# Shaping a minibinder against a DUF3168 protein

The target is a DUF3168 domain-containing protein from Myxococcota, possibly represented here by a single domain. Its site combines a helix bearing charged and hydrophobic side chains, neighboring strands and an N-terminal loop.

Target sequence: MVKILYWRRELPPLSEQIEGEHEVTADSAKVHVSWADRDTLWSRCHDDLMVQARARITQEVVRLGGSCAHIVDEAVTARRDEHTGESWLHGRFRFVLYVHPPDVATS

Starting minibinder, 92 residues: GEALVRAAIERAKADHPDVMSDIEILSASAELGEEGGRPVVKVHVRFERDGKLYRAFIKVEITSETVLVLFVLDEDDNVVVSAISFRYMLLQ

Co-folded model of the target and the binder:
């Protein structure tokens, strides 16, 4: 089973890593929102963005023969197509990829 | 209810004091939900800090009282805080 870890604090290296800079991008579904409803964009689309990101990271972990990803950086931006009025969230996620499930002390 | 909103805000303040300290809450709302079978509360907060307006979106896993998601937007929809937390669990 692939595990996706996200930790706000830096973690020390947990176990043997698969080398490389590991990064995925993902997009949420598109919605039509007005300025009065732009909080709706974030509320509706952030969860979908994370579903898409989880799927993409899982794909990469499997493709590279890993077992666990630790997300160490993310950037989420709102995107708009001015011609269609569509908006969505775009995310970039960097992660450390581990060969074996690491042991982590919980604090 | 109102108690869940207050708890979520206090947890976000404890976890992210650099953004959430010394704020004035202007409005807050909450929605109960579920994340992988576990109850969560989703809170939307409008607040003021140092004369500037912000919106925060907080998701807390109720049983563990863990902030799962926090992001904060300024008036121009710039993300000034983004924190997404999934705990590492040892394989069983």
């Amino acid at each position: 089973m692939v595990k996706i870890l996200y930790w706000r604090r830096e973690l020390p290296p947990l176990s043997e890593q698969i080398e490389g800079e590991h990064e995925v991008t993902a997009d949420s579904a598109k919605v039509h929102v007005s300025w009065a409803d732009r909080d709706t964009l974030w509320s509706r689309c952030h969860d979908d963005l994370m579903v898409q990101a989880r799927a993409r990271i899982t794909q990469e972990v499997v493709r590279l023969g890993g077992s666990c990803a630790h997300i160490v950086d993310e950037a989420v931006t709102a995107r708009r197509d001015e011609h269609t009025g569509e908006s969505w969230l775009h995310g970039r996620f960097r992660f450390v990829l581990y060969v074996h499930p690491p042991d982590v002390a919980t604090s | 209810g109102e108690a869940l909103v207050r708890a979520a805000i206090e947890r976000a303040k404890a976890d992210h004091p650099d953004v959430m300290s010394d704020i004035e809450i202007l409005s807050a709302s909450a929605e109960l939900g579920e994340e992988g079978g576990r109850p969560v509360v989703k809170v939307h907060v409008r607040f003021e800090r140092d004369g500037k307006l912000y919106r925060a979106f907080i998701k807390v896993e109720i049983t563990s009282e863990t902030v799962l998601v926090l992001f904060v937007l300024d008036e121009d929809d710039n993300v000034v805080v983004s924190a997404i937390s999934f705990r590492y669990m040892l394989l069983q």

All structures and binding effects here are computed, so experiments might show something different. Each variant is built from and compared with the working design, the best one so far.

## The central helix and its flanks

The first variant, F71W, enlarges a binder strand residue that rests against target W42 and H46. It ranks worse, and no reliable bound arrangement emerges. The larger ring may not fit against the helix.

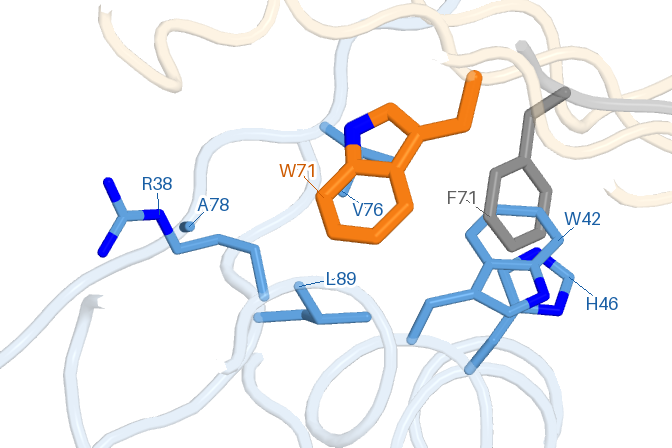
F71W near target W42 and H46, with the old side chain gray, the new one orange and target residues blue. Dashes in these pictures mark polar contacts in a single prediction; the text goes by what most predictions agree on, which may be fewer bonds.

D77K reverses a loop charge paired with target R38, while F86Y alters a loop residue grazing target L5, M50 and R54. The pair is computed to be unfavorable, and its placement is uncertain. Repulsion from target R38 is a plausible cause, though neither substitution is tested alone.

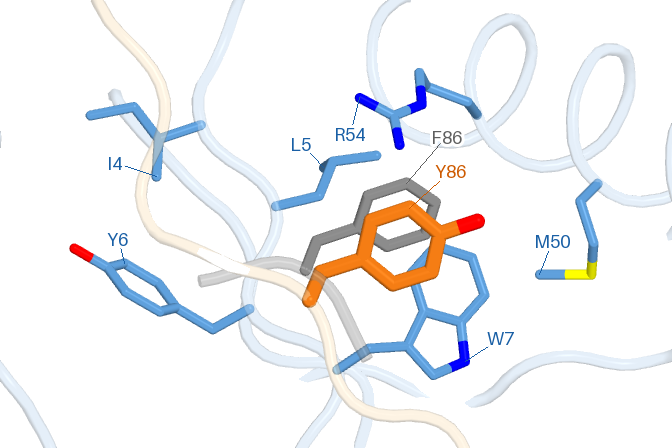
F86Y beside target L5, M50 and R54.

S85L adds a hydrophobic side chain at a loop position with no lasting target contact. The ranking is essentially unchanged, so the substitution is not kept. Leucine only brushes target R9, probably too lightly to matter.

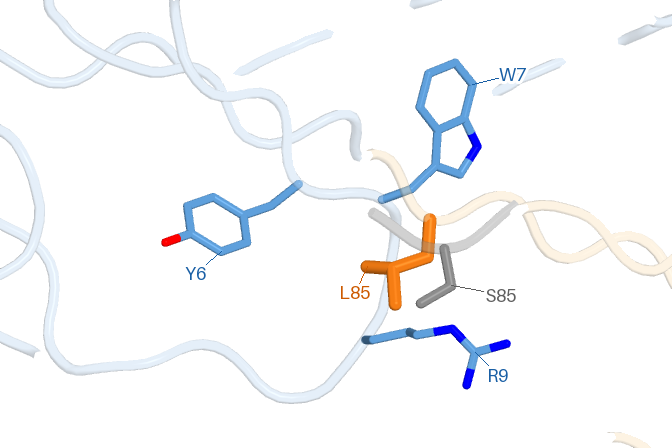
S85L with target Y6, W7 and R9.

V69K puts a charge on a strand position lying against target H46. The variant is predicted to bind far better and becomes the working design. K69 hydrogen-bonds to target H46 and forms a salt bridge with D47, suggesting that its long, charged side chain suits this polar patch. The binder also shifts, bringing its M89 against target L5 and W7, while its K42 loses a bridge to D47.

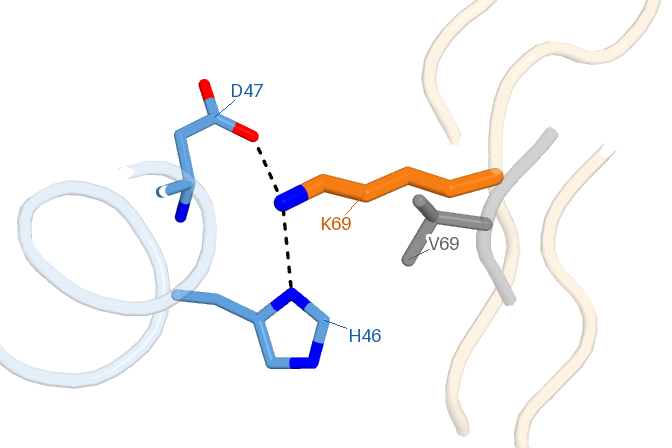
V69K beside target H46 and D47.

S82E replaces a strand serine hydrogen-bonded to target E74, and F86D replaces a ring now resting on target Y6 and R9. Together they rank far worse. E82 sits near the like-charged target E74, and D86 makes no stable contact, so repulsion and lost packing may both contribute.

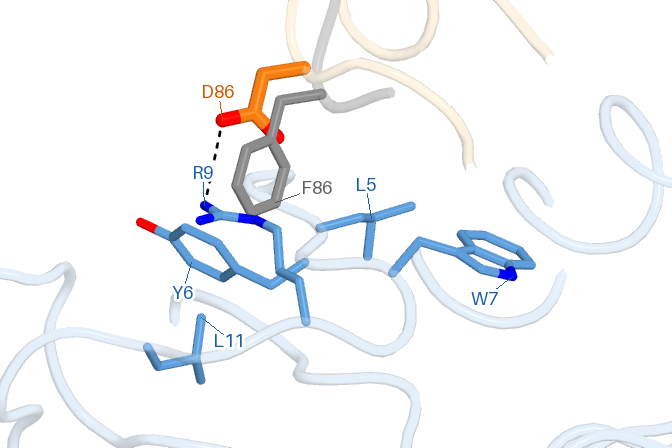
F86D near target Y6, W7 and R9.

The next variant combines H44F, R55G, F71L and D77L. Binder H44 and R55 make polar contacts with target D39, F71 covers target W42 and H46, and D77 pairs with target R38. The set is predicted to be severely damaging and leaves the binding geometry unresolved. Removing so many polar partners is a likely cause, but individual effects cannot be separated.

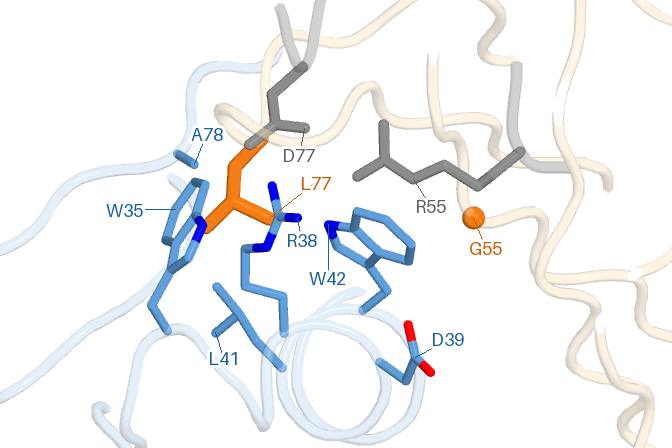
D77L and R55G around target R38, D39 and W42.

## The target's N-terminal loop, helix and adjoining strands

K69S, F86Q, M89Y and L91D come together. Beforehand, K69 engages target H46 and D47. In the binder's tail, F86 meets target Y6 and R9, M89 meets target L5 and W7, and L91 skims target R54. The combination ranks better, and all four are carried forward.

In the shifted complex, Q86 lies along target Y6, W7 and R8, hydrogen-bonding to R8. Y89 contacts target I4, Y6, M50 and R54 and hydrogen-bonds to the M50 backbone, while D91 pairs with target K3. S69 hardly reaches target H46, but binder K42 regains its bridge to D47. These gains may together outweigh the loss of K69.

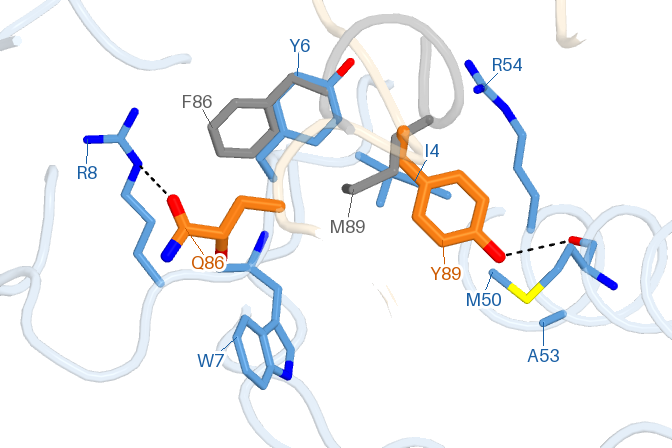
M89Y and F86Q among target Y6, W7, R8, M50 and R54.

S69N lengthens the serine that just reaches target H46. It is predicted to bind worse. Asparagine makes fuller contact with H46, and binder S82 recovers a hydrogen bond to target E74, so the contacts do not explain the decline.

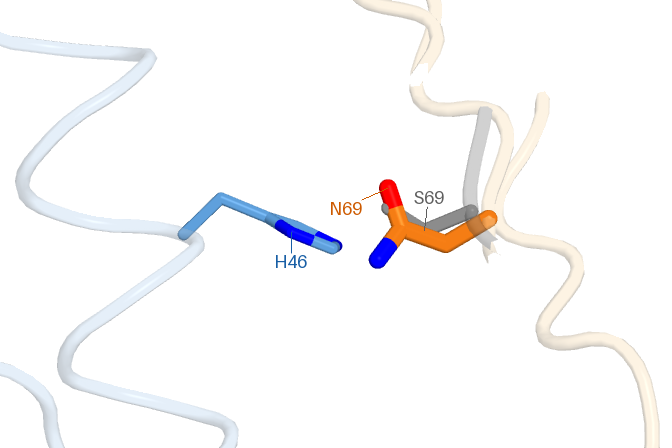
S69N next to target H46.

V79L enlarges a loop residue seated on target strand residues V76, T77 and A78. The result is computed to be strongly unfavorable. Leucine instead meets target W42, E74 and V76, and the binder moves, taking its D77 off W42. The extra bulk probably disturbs the fit against the strand.

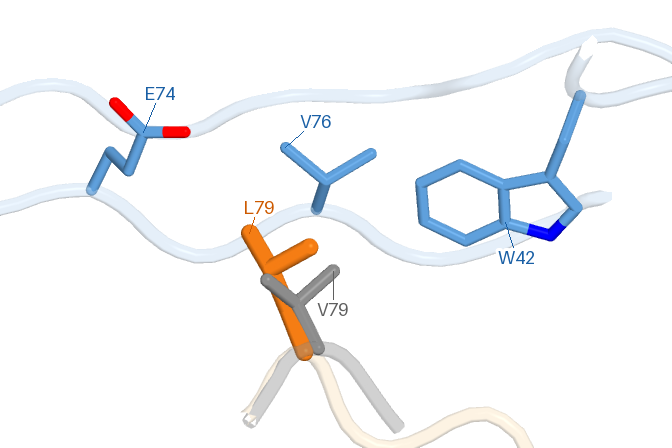
V79L near target W42, E74 and V76, with the old binder overlaid on the new pose.

Q86G removes the side chain lying along target Y6, W7 and R8. This variant ranks worse. Glycine retains only a faint contact with W7, and the binder shifts. Lost contacts or a more flexible tail could be responsible.

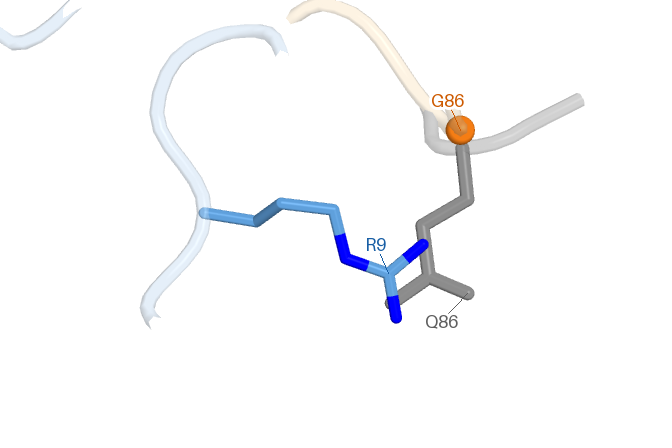
Q86G near target R9, with the old binder overlaid on the new pose.

R38W and N78L change a binder strand residue and a loop residue, neither in sustained contact with the target. The pair is predicted to be damaging. Neither new side chain engages, yet the binder moves and its contacts rearrange, with no clear cause for the decline.

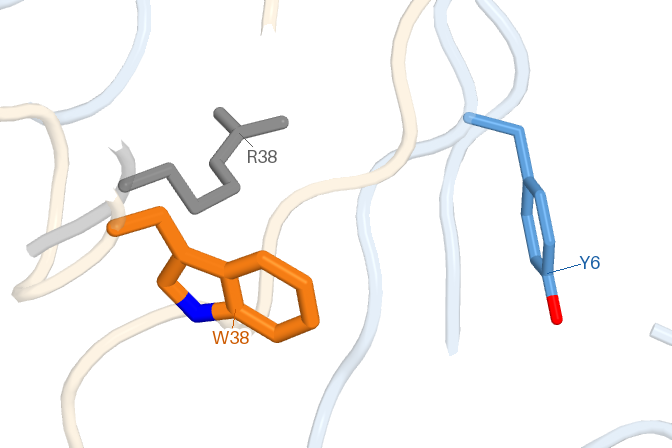
Binder substitution R38W with target Y6.

N78Y alone places an aromatic ring at that same unengaged loop position. It ranks far worse, with no dependable placement on the target. The position may tolerate bulk poorly, since its neighbors D77 and V79 both sit against the target.

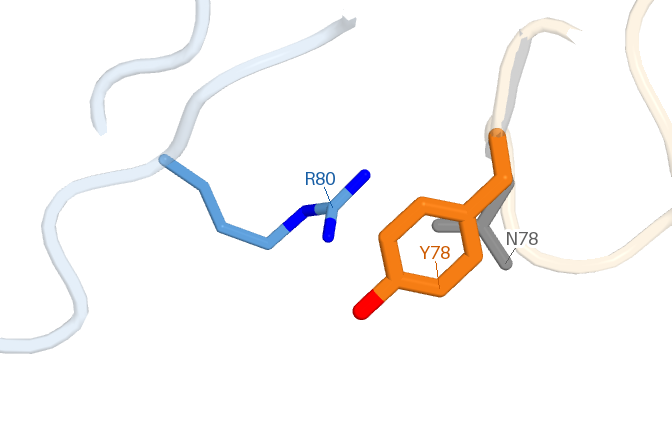
N78Y near target R80, with the variant overlaid on the earlier design's pose.

N78D makes this position acidic, while Q86N shortens the residue contacting target Y6, W7 and R8. The pair is predicted to be advantageous and enters the working design. D78 only grazes target A78, and N86 lightly touches target W7, R8 and E10. Elsewhere, binder H44 gains contact with target S43, and binder R55 with target R38. An acid may suit the nearby target R80, but no salt bridge from D78 appears, and neither substitution can be credited alone.

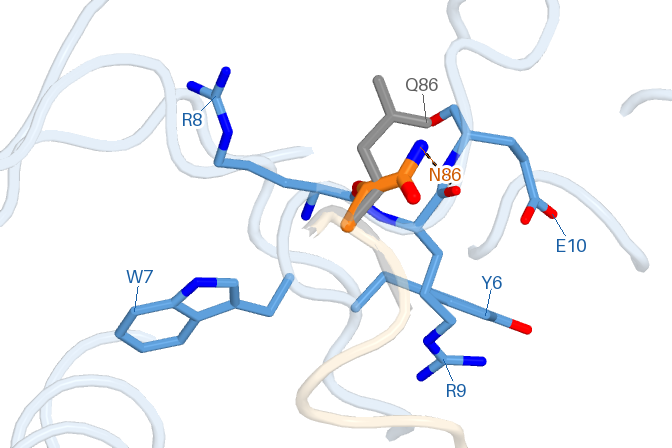
Q86N beside target W7, R8 and E10.

## The binder's sheet and tail along the helix

L73F, E75V, Y89I and L90V span the sheet and loops. L73 rests on target W42, E75 skims target R38, Y89 contacts target W7, M50 and R54, and L90 has no regular partner. The variant is predicted to bind far worse, and its position cannot be established. Crowding at W42 or loss of the tyrosine's contacts might contribute.

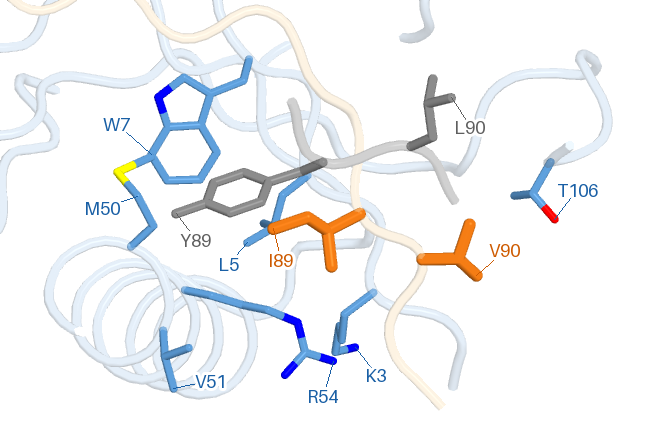
Y89I and L90V near target W7, M50 and R54.

Another set joins F57H, E75K, D77V and Y89W. F57 covers target D39, W42 and S43, E75 lies near target R38, D77 bridges target R38 and R80, and Y89 hydrogen-bonds to the target M50 backbone. It is computed to be highly unfavorable and yields no trustworthy complex. Removing acids and adding lysine near the target's arginines is one possible reason.

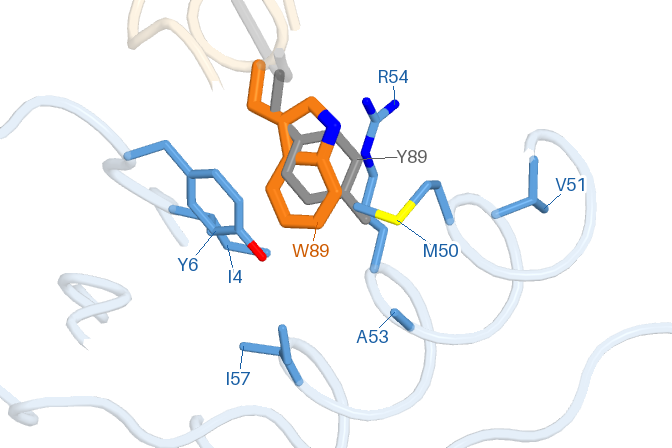
Y89W among target Y6, M50 and R54.

H44V replaces a residue touching target D39 and S43. It comes with N86Q, Y89E and D91L in the tail, where Y89 lies against target W7, M50 and R54 and the other two make light contacts. The set is predicted to be tolerated, ranking about the same, and is not kept. V44 retains contact with target D39, while E89 and L91 only brush the target's N-terminus. In the shifted complex, binder Q86 and Y88 form backbone hydrogen bonds with target W7 and L5, respectively, perhaps offsetting the lost tyrosine.

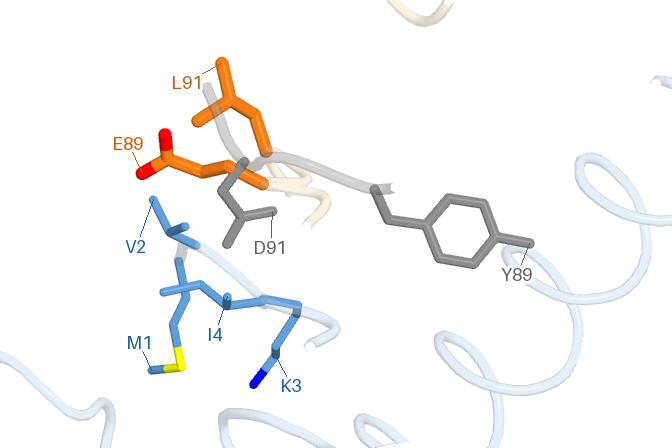
Y89E and D91L near target V2, K3 and I4, with the old binder overlaid on the new pose.

F57R replaces the ring over target D39, W42 and S43, and D91M changes a residue loosely touching target L5, Y6 and R54. This pair ranks far worse, with no well-defined docking. Lost aromatic packing seems the likelier cause, since the preceding variant gives up D91 without a net penalty.

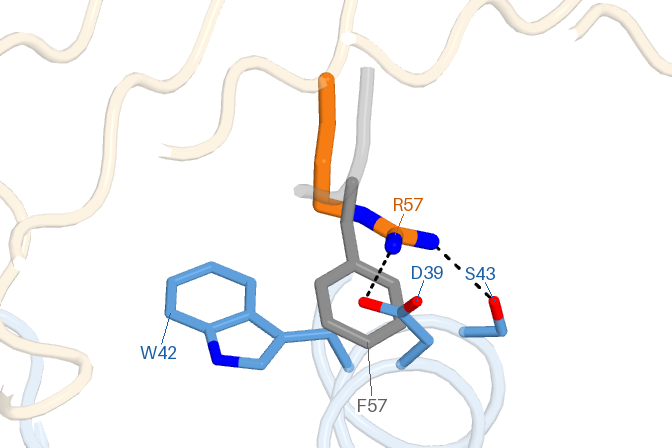
F57R against target D39, W42 and S43.

K59Y replaces a strand lysine paired with target D47. It is predicted to be very damaging, and the binder cannot be placed reliably. Tyrosine cannot preserve the salt bridge, and its ring may also crowd the helix.

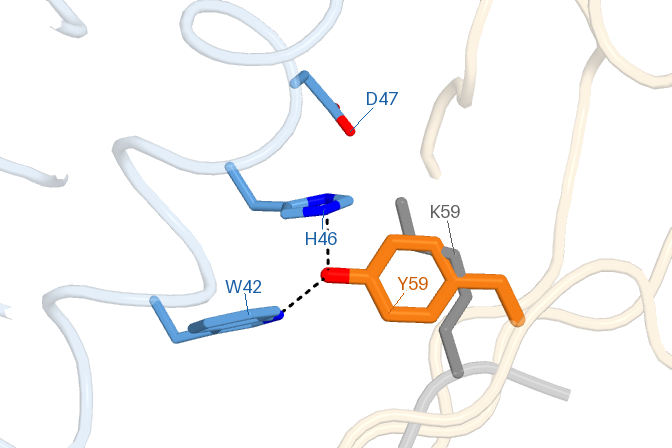
K59Y near target W42, H46 and D47.

## The whole interface

The best design overall carries V69S, N78D, F86N, M89Y and L91D, and ranks far better than the start.

Final sequence: GEALVRAAIERAKADHPDVMSDIEILSASAELGEEGGRPVVKVHVRFERDGKLYRAFIKVEITSETVLSLFVLDEDDDVVVSAISNRYYLDQ

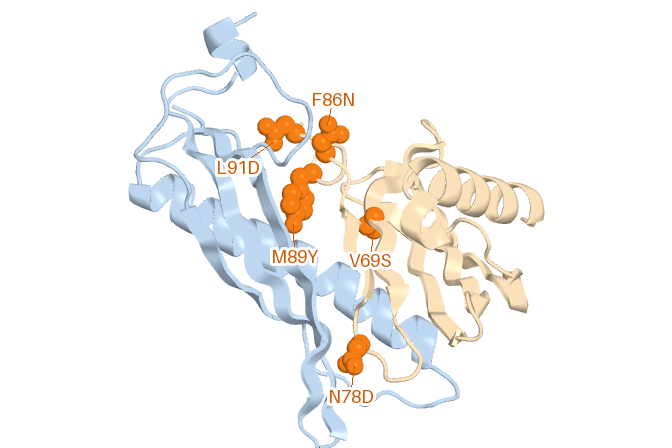
The final complex, with the target pale blue, the binder pale orange and side chains that differ from the start as orange spheres.

The predictions favor a hydrophobic center bordered by complementary charges. Binder F57, F71 and L73 surround target W42, while binder I84 and Y88 cover target M50. Basic side chains at binder 46 and 55 pair with target D39, those at 42 and 59 pair with target D47, and an acid at 77 meets target R38 and R80.

They also favor compact loop residues, with valine at binder 79 and a small polar or acidic side chain at 78. Lysine at 69 is favorable with the starting tail, while serine serves with the revised one. That tail has an amide at 86 and tyrosine at 89, although an arrangement using backbone hydrogen bonds ranks similarly.

Single substitutions argue against extra bulk at binder 71, 78 and 79, tyrosine at 59, asparagine at 69 and glycine at 86. Combined substitutions suggest, less firmly, avoiding an acid at 82 beside target E74 and keeping binder F57 and D77 intact.